# Tuning a nanobody against a MORN repeat protein

The starting design is a 113-residue nanobody, modelled with its CDR loops against the strands and loops of a MORN repeat protein from Microbacterium barkeri.

Target sequence: MSRPLPEQEALAVPDGVYYAVFDDQGEPGTPLSQRGIFTTWTFEGAAVDFGEFECTEERPLFERSGEIVGQSVRWNSYDGETPILTPHEDGSVGVEDMYDTFVLFPDGSPEADDVKARVAANPACAG

Starting nanobody: DVQLQASGGGSVQAGGSLRLSCVASQNIKFFFNIGWYRQVPGSQRERVALISDDDKDYAGSVEGRFTISRDNAKNSIYLQMNNLKPEDSAVYYCRAGGFRGYWGQGTQVTVSS

Structure prediction before any mutation:
């Protein structure tokens, strides 16, 4: 795991699609393992798009846009707790809020490829 | 780790009403997404209704007939379904959670013509 960047450099998140990886990612019974459900965060400047999908980006289960403000994301039509982002030297981004701690890995990384491979191999997604 | 329990399904004739309930094991006022989905065997899961704070969003096929609501004190999410049609027959699932969605077990709704 790469270490966090110094705080004064926080939130210079390169544009692109990132795949969320949770600490139980490969365990039986998880949404990814059972139904091929995956989550992406797409950054374009300060703009952020969150998406949860079943098997493919063409099957959204939930989507919401927001923007980076300071070290957090403010989501449209949502006044709950905002997540704190921690960019890492390896290009990944740590995400922390009240209920979840996980890591966003950029498209093209081994971790993002692993998510895609698990989705592609999932029997729930073959049909 | 959030657990959700959906209930309230059943059989009803077209034009009838049902109210689905989903009880969460944790406080739902902090959830990033809350919604109801449905699935007919052999088809993809369809988004039916979402609620975020006071904002509600519905699939076009159910707008005006279905109402999503929540009761934070009871950690519960509801779907009031009125003027039901045979095409509303499906297994209905509730979903809630932070940046990782948690799903309830489905509850079957069957609408006879």
């Amino acid at each position: 795991m790469s270490r966090p960047l110094p705080e004064q450099e926080a939130l210079a998140v390169p544009d692109g699609v990132y795949y969320a990886v949770f600490d139980d990612q490969g365990e039986p019974g998880t949404p990814l393992s059972q139904r091929g459900i995956f989550t992406t965060w797409t950054f374009e400047g300060a703009a952020v798009d969150f998406g949860e999908f079943e098997c493919t980006e063409e099957r959204p289960l939930f989507e919401r846009s927001g923007e980076i403000v300071g070290q957090s994301v403010r989501w449209n039509s949502y006044d709950g707790e905002t997540p704190i982002l921690t960019p890492h030297e390896d290009g990944s981004v740590g995400v922390e809020d009240m209920y979840d701690t996980f890591v966003l890995f950029p498209d093209g990384s081994p971790e993002a490829d692993d998510v895609k491979a698990r989705v592609a191999a999932n029997p729930a997604c073959a049909g | 780790d959030v657990q959700l329990q959906a209930s309230g399904g059943g059989s009803v004739q077209a034009g009838g009403s049902l109210r689905l309930s989903c009880v969460a094991s944790q406080n739902i006022k902090f959830f990033f997404n809350i919604g109801w989905y449905r699935q007919v065997p052999g088809s993809q899961r369809e988004r039916v209704a979402l609620i975020s704070d006071d904002d509600k969003d519905y699939a076009g096929s159910v707008e005006g007939r279905f109402t999503i609501s929540r009761d934070n004190a009871k950690n519960s999410i509801y779907l009031q379904m009125n003027n039901l049609k045979p095409e509303d027959s499906a297994v209905y699932y509730c979903r809630a959670g932070g940046f990782r969605g948690y799903w309830g077990q489905g509850t079957q709704v069957t609408v006879s013509s």

Numbering runs sequentially along each chain, and mutations always name binder positions. The binder's Phe99, in CDR3, sits in a largely aromatic pocket, while its Phe32, in CDR1, covers an adjoining patch. Its Arg95 and Arg100 form salt bridges, and CDR2 adds hydrogen bonds. Every structure here, and every gain, loss or lack of change, is a computational estimate rather than a measurement.

## 1. F30I and F99L

Problem: Binder Phe30 touches target Tyr78, Met98 and Tyr99. Binder Phe99 fills the pocket of target Trp41, Phe50, Trp75, Pro83, Asp97 and Phe102. What if both become aliphatic?

Solution: Predicted stability is about the same, so the starting design remains the current lead. The pose shifts and binder Ile30 makes no lasting contact, but Leu99 reaches the same pocket walls, suggesting that a ring is not essential there.

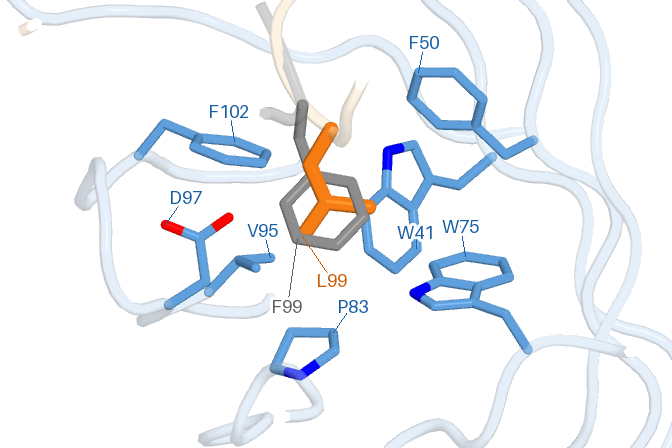
F99L among target Trp41, Phe50, Trp75 and Phe102, with the old side chain gray, the new one orange and target residues blue. Each close-up shows one of several predicted models, with close polar atoms joined by dashes; only those that persist from model to model count as bonds in the text.

## 2. R95N

Problem: Binder Arg95, at the base of CDR3, pairs with target Glu52. Can asparagine stand in?

Solution: The mutation is predicted to destabilize the complex severely. No reliable pose emerges, but a short, neutral amide presumably cannot replace the salt bridge.

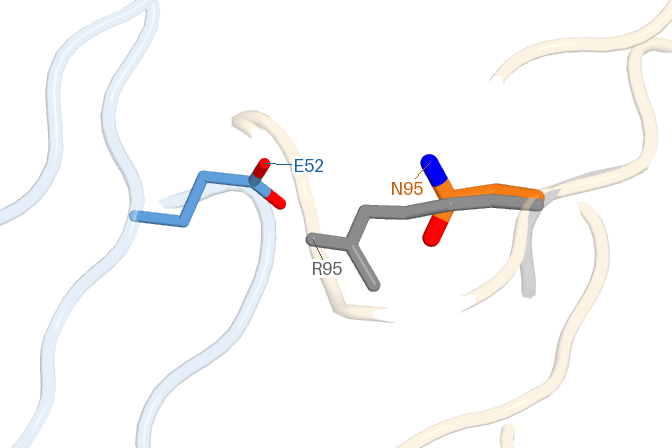
R95N near target Glu52, with the mutant overlaid on the earlier pose.

## 3. F32Y

Problem: Binder Phe32 lies against target Phe50, Phe62, Arg64, Trp75 and Tyr78. What does adding a hydroxyl do?

Solution: It is predicted to destabilize the complex. Of those partners, tyrosine keeps only target Arg64 and Tyr78, perhaps because its hydroxyl is hard to bury among the other rings.

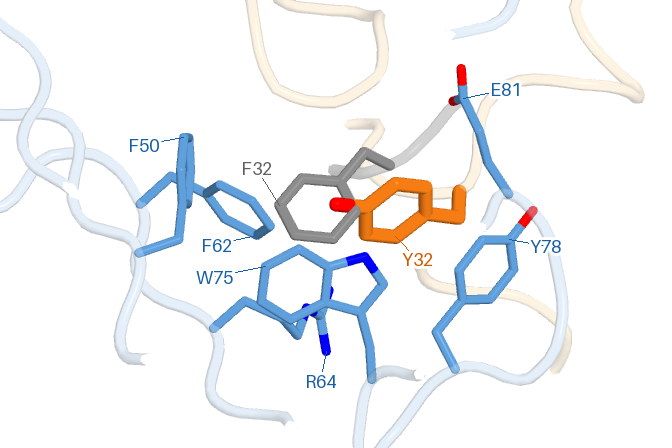
F32Y with target Phe50, Phe62, Arg64, Trp75 and Tyr78.

## 4. G97A and G98R

Problem: In CDR3, binder Gly97 has no regular partner and Gly98 only grazes target Asp100. What happens when both gain side chains?

Solution: The pair is predicted to stabilize the complex and is carried forward. In a shifted pose, binder Arg98 forms a salt bridge with target Asp97, hydrogen-bonds to target Tyr78 and the Glu81 backbone, and rests on target Met98 and Tyr99. Binder Ala97 just brushes target Glu52. The new charge pairing plausibly helps, though the mutations' shares cannot be separated.

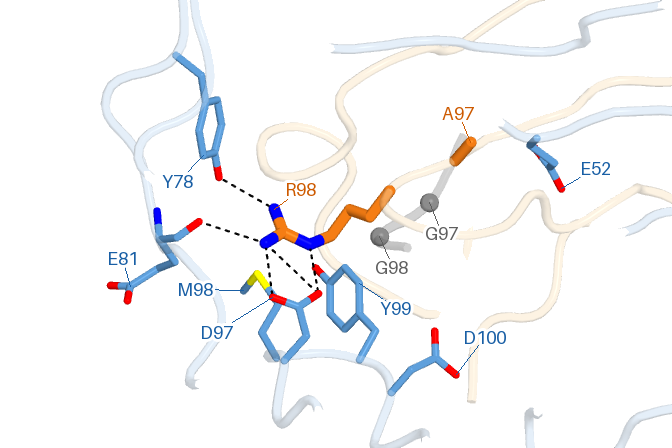
G97A and G98R with target Glu52, Tyr78, Glu81 and Asp97.

## 5. F30W and R98N

Problem: Binder Phe30 rests on target Met98 and Tyr99, while binder Arg98 holds its network around target Asp97. How do a larger ring and a smaller polar group fare?

Solution: Together they are predicted to destabilize the complex. The pose moves, and binder Trp30 adds contacts with target Tyr78 and Gly80, but binder Asn98 hardly reaches anything. Losing the polar network may outweigh the extra packing.

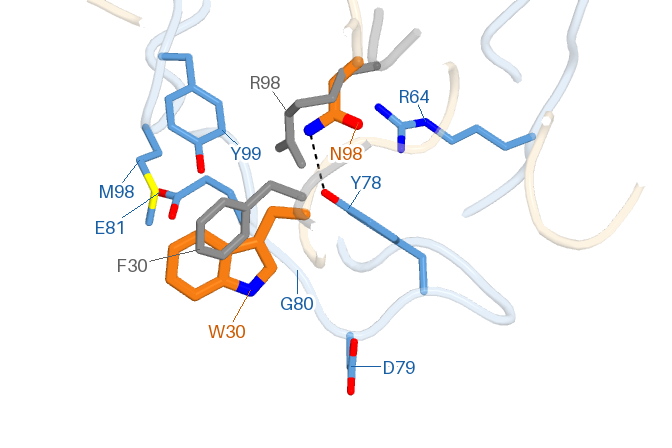
F30W and R98N with target Tyr78, Gly80, Met98 and Tyr99.

## 6. N33T and F99Y

Problem: Binder Asn33, in CDR1, touches target Phe62, and binder Phe99 occupies the aromatic pocket. What follows if each new side chain carries a hydroxyl?

Solution: This mutant is predicted to stabilize the complex and becomes the current lead. The pose adjusts, with binder Thr33 still on target Phe62. Binder Tyr99 keeps the pocket contacts and adds a hydrogen bond to target Trp75. That bond may reward burying a hydroxyl, although either mutation could contribute.

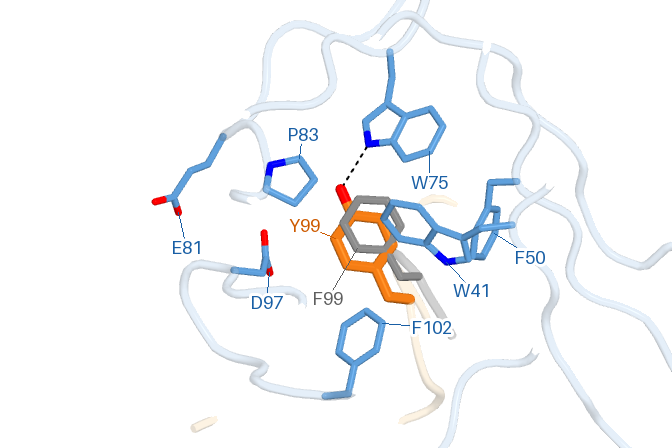
F99Y with target Trp41, Phe50, Trp75, Asp97 and Phe102.

## 7. F30K and D55R

Problem: Binder Phe30 now touches target Gly80 and hydrogen-bonds through its backbone to target Tyr78. Binder Asp55, in CDR2, has no persistent partner. What does positive charge at both do?

Solution: Predicted stability hardly moves, and neither mutation is kept. Binder Lys30 retains the backbone bond and pairs with target Glu81, while binder Arg55 stays unengaged. The salt bridge may offset the lost ring packing.

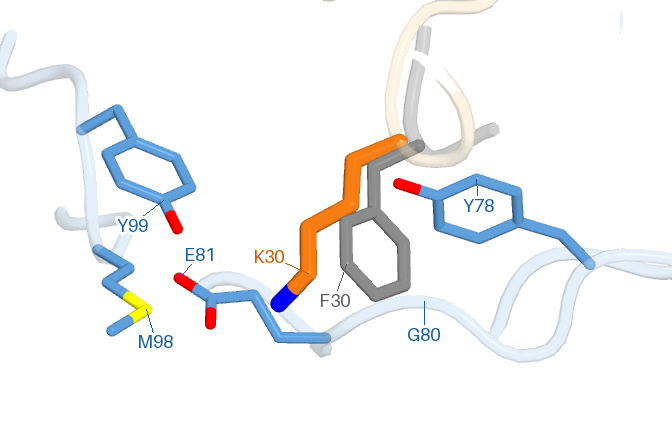
F30K with target Tyr78, Gly80 and Glu81.

## 8. F30K

Problem: What if binder Phe30, beside target Tyr78 and Gly80, becomes lysine on its own?

Solution: Alone, the mutation is predicted to destabilize the complex strongly. The lysine lies against target Tyr99, with neither the backbone bond nor the salt bridge. The contacts do not explain why including D55R makes such a difference.

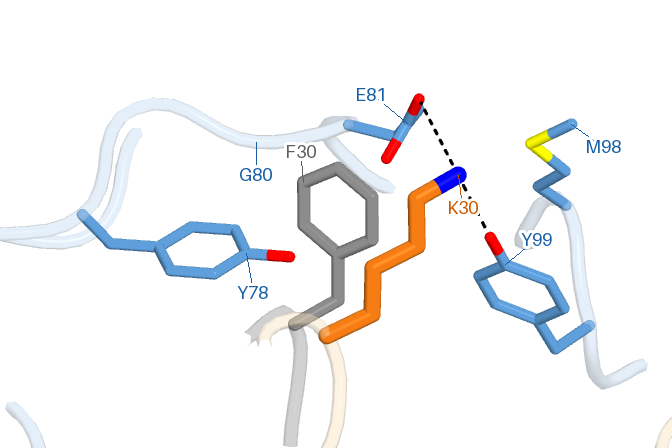
F30K with target Tyr78, Glu81 and Tyr99.

## 9. L50M and R95N

Problem: Binder Leu50, in CDR2, skims target Leu61, and binder Arg95 still pairs with target Glu52. How does changing both turn out?

Solution: The combination is predicted to destabilize the complex. The binder shifts, and neither new residue holds a contact. Given mutant 2, the missing salt bridge is the likelier cause.

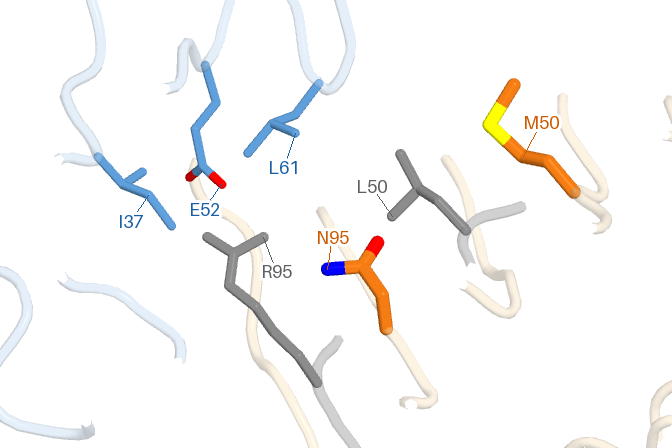
L50M and R95N with target Ile37, Glu52 and Leu61.

## 10. Q26R and R98N

Problem: Binder Gln26, in CDR1, touches target Tyr99, and binder Arg98 pairs with target Asp97. Can an arginine be added at one site and removed from the other?

Solution: The exchange is predicted to destabilize the complex sharply. In an altered pose, both new side chains lean on target Tyr99 and neither forms a salt bridge. Net charge is unchanged, so its placement probably matters.

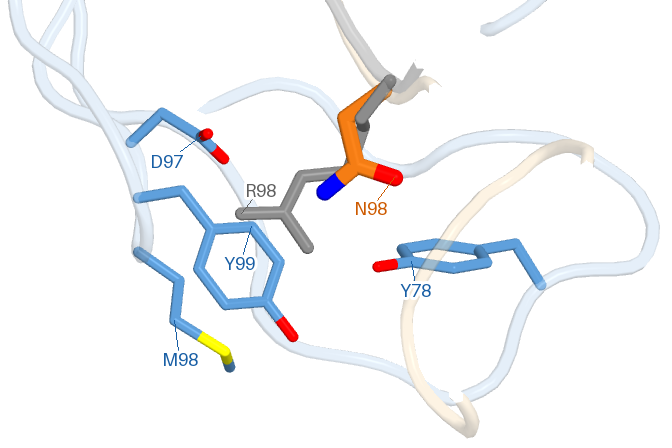
R98N with target Tyr78, Asp97, Met98 and Tyr99.

## 11. R100P and Y102W

Problem: In CDR3, binder Arg100 lies on target Phe22 and pairs with target Asp24 and Asp100. Binder Tyr102 hydrogen-bonds to that same Asp100. What do proline and tryptophan bring?

Solution: They are predicted to destabilize the complex greatly, leaving no dependable pose. Both remove polar groups that engage the target, and proline may also distort the loop, so neither can be singled out.

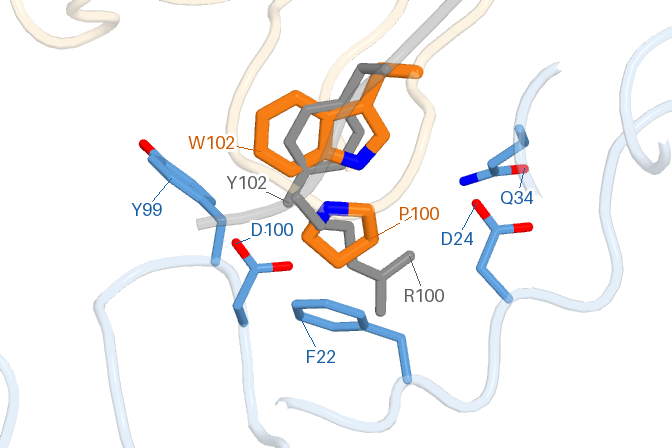
R100P and Y102W overlaid on the earlier pose, with target Phe22, Asp24 and Asp100.

## 12. Y99L

Problem: Binder Tyr99 fills the pocket and hydrogen-bonds to target Trp75. How does leucine compare?

Solution: Leucine is predicted to destabilize the complex. It touches the same pocket residues but cannot make the hydrogen bond. Read alongside mutants 1 and 6, this suggests that nonpolar filling is serviceable and the hydroxyl adds something more.

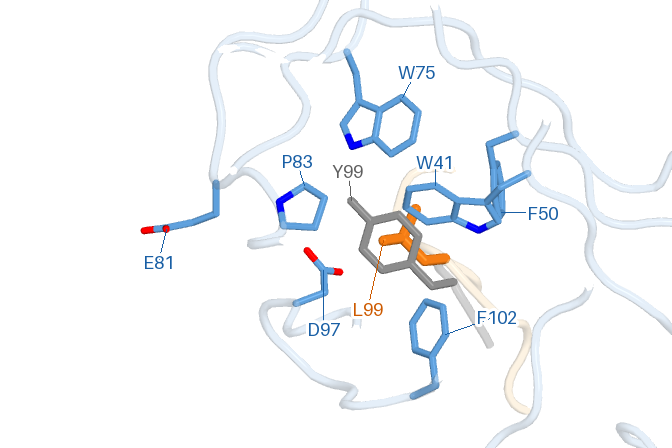
Y99L with target Trp41, Phe50, Trp75 and Phe102.

## 13. R98W

Problem: Binder Arg98 pairs with target Asp97, close to target aromatic rings. Would tryptophan suit this spot?

Solution: The swap is predicted to destabilize the complex heavily. Tryptophan hydrogen-bonds to target Tyr78 and meets target Tyr99, but the salt bridge disappears, as does the bond from binder Tyr102 to target Asp100. Bulk seems a poor substitute for charge here.

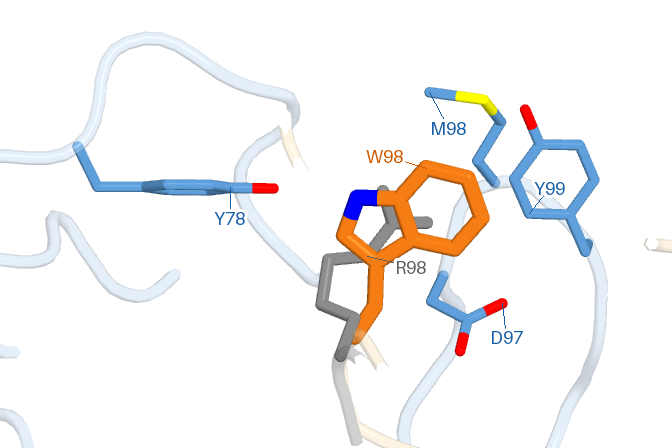
R98W with target Tyr78, Asp97 and Tyr99.

## 14. F30V and D53Q

Problem: Binder Phe30 contacts target Tyr78 and Gly80, while binder Asp53, in CDR2, pairs with target Arg64. What comes of shrinking one and neutralizing the other?

Solution: This pair is predicted to destabilize the complex by a wide margin. The pose changes, with binder Val30 keeping the backbone bond and touching target Tyr99, and binder Gln53 resting on target Ser77 and Tyr78. The lost salt bridge may contribute, but its effect is not isolated.

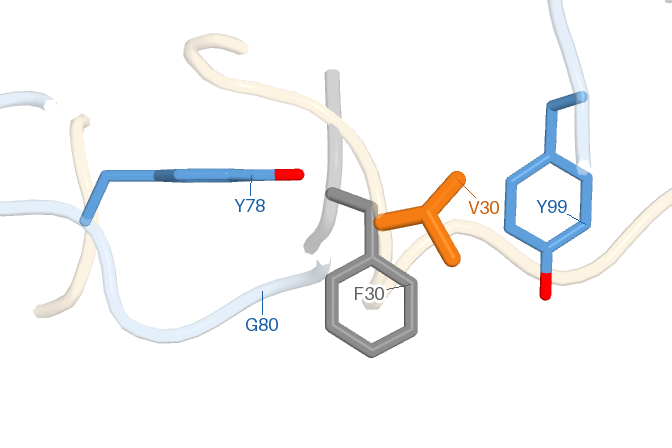
F30V with target Tyr78, Gly80 and Tyr99.

## 15. F32L

Problem: Binder Phe32 spans target Phe50, Phe62, Arg64, Trp75 and Tyr78. How does a smaller hydrophobic residue fare?

Solution: F32L is predicted to destabilize the complex strongly. The binder moves, and leucine reaches only target Phe62 and Tyr78. The patch appears to need a broad, flat partner.

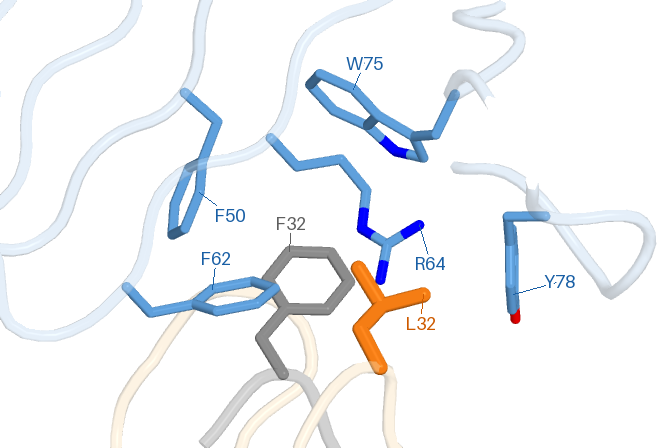
F32L with target Phe50, Phe62, Arg64, Trp75 and Tyr78.

## 16. L50V

Problem: Binder Leu50 makes glancing contact with target Leu61. Does shortening it matter?

Solution: The predicted effect is roughly neutral, and the current lead stays. Valine finds no consistent partner, but there is probably little to lose.

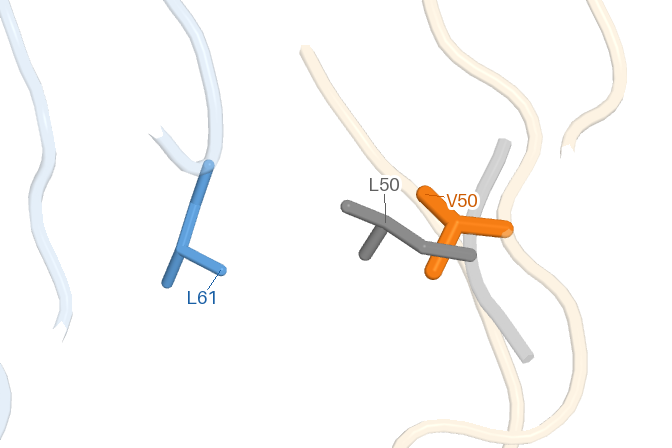
L50V beside target Leu61.

## 17. F32W

Problem: What if binder Phe32, on target Phe50, Phe62, Arg64, Trp75 and Tyr78, grows into tryptophan?

Solution: The larger ring is predicted to stabilize the complex and joins the current lead. It keeps all those partners, and binder Ser52 gains a hydrogen bond to the backbone of target Leu61. The indole likely covers the patch more fully, without tyrosine's protruding hydroxyl.

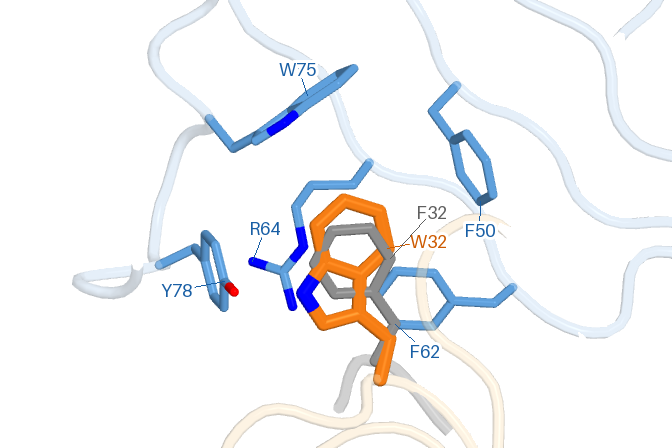
F32W with target Phe50, Phe62, Arg64, Trp75 and Tyr78.

## 18. L50M

Problem: Binder Leu50 now sits against target Leu61. What does a more flexible methionine change?

Solution: Predicted stability is essentially unchanged, so leucine stays. Methionine makes the same contact, supporting the idea that this position is tolerant.

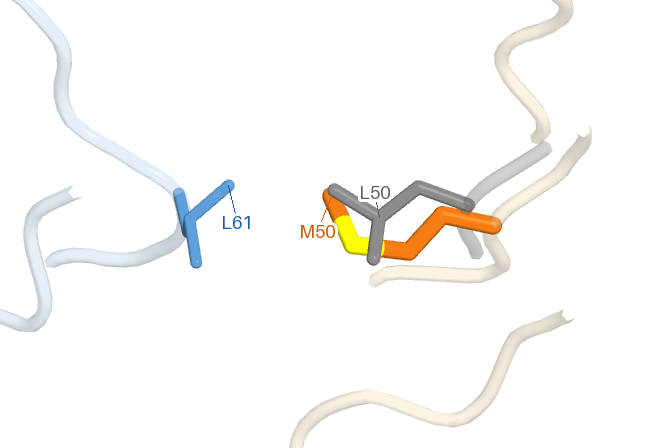
L50M beside target Leu61.

## The resulting design

The best design is mutant 17, carrying F32W, N33T, G97A, G98R and F99Y. Together these are predicted to stabilize the complex greatly relative to the start, with a confidently modelled interface.

Final nanobody: DVQLQASGGGSVQAGGSLRLSCVASQNIKFFWTIGWYRQVPGSQRERVALISDDDKDYAGSVEGRFTISRDNAKNSIYLQMNNLKPEDSAVYYCRAARYRGYWGQGTQVTVSS

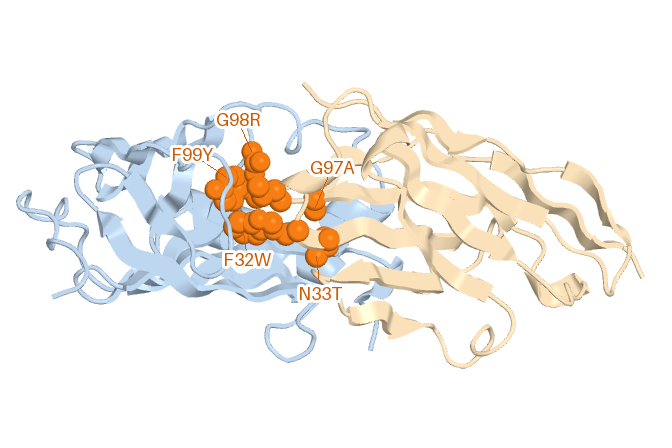
The whole final complex, with the target pale blue, the binder pale orange and side chains that differ from the start as orange spheres.

## What this target wants

The predictions favor two aromatic anchors on the binder. Position 32 does best with tryptophan spread across the patch around target Phe62. Position 99 does best with tyrosine, which fills the neighbouring pocket and hydrogen-bonds to target Trp75.

Around these anchors, they favor matched charges: binder Arg95 with target Glu52, and binder Arg98 with target Asp97. Binder Arg100 with target Asp24, and binder Asp53 with target Arg64, also look worth keeping, though that evidence comes from double mutants.

The predictions argue against neutralizing those charges, placing leucine or tyrosine at binder position 32, or trading binder Tyr99 for leucine. Binder position 30 depends on context, and no mutant replacing its phenylalanine comes out ahead. Binder position 50 offers more freedom, accepting leucine, valine or methionine with little predicted change.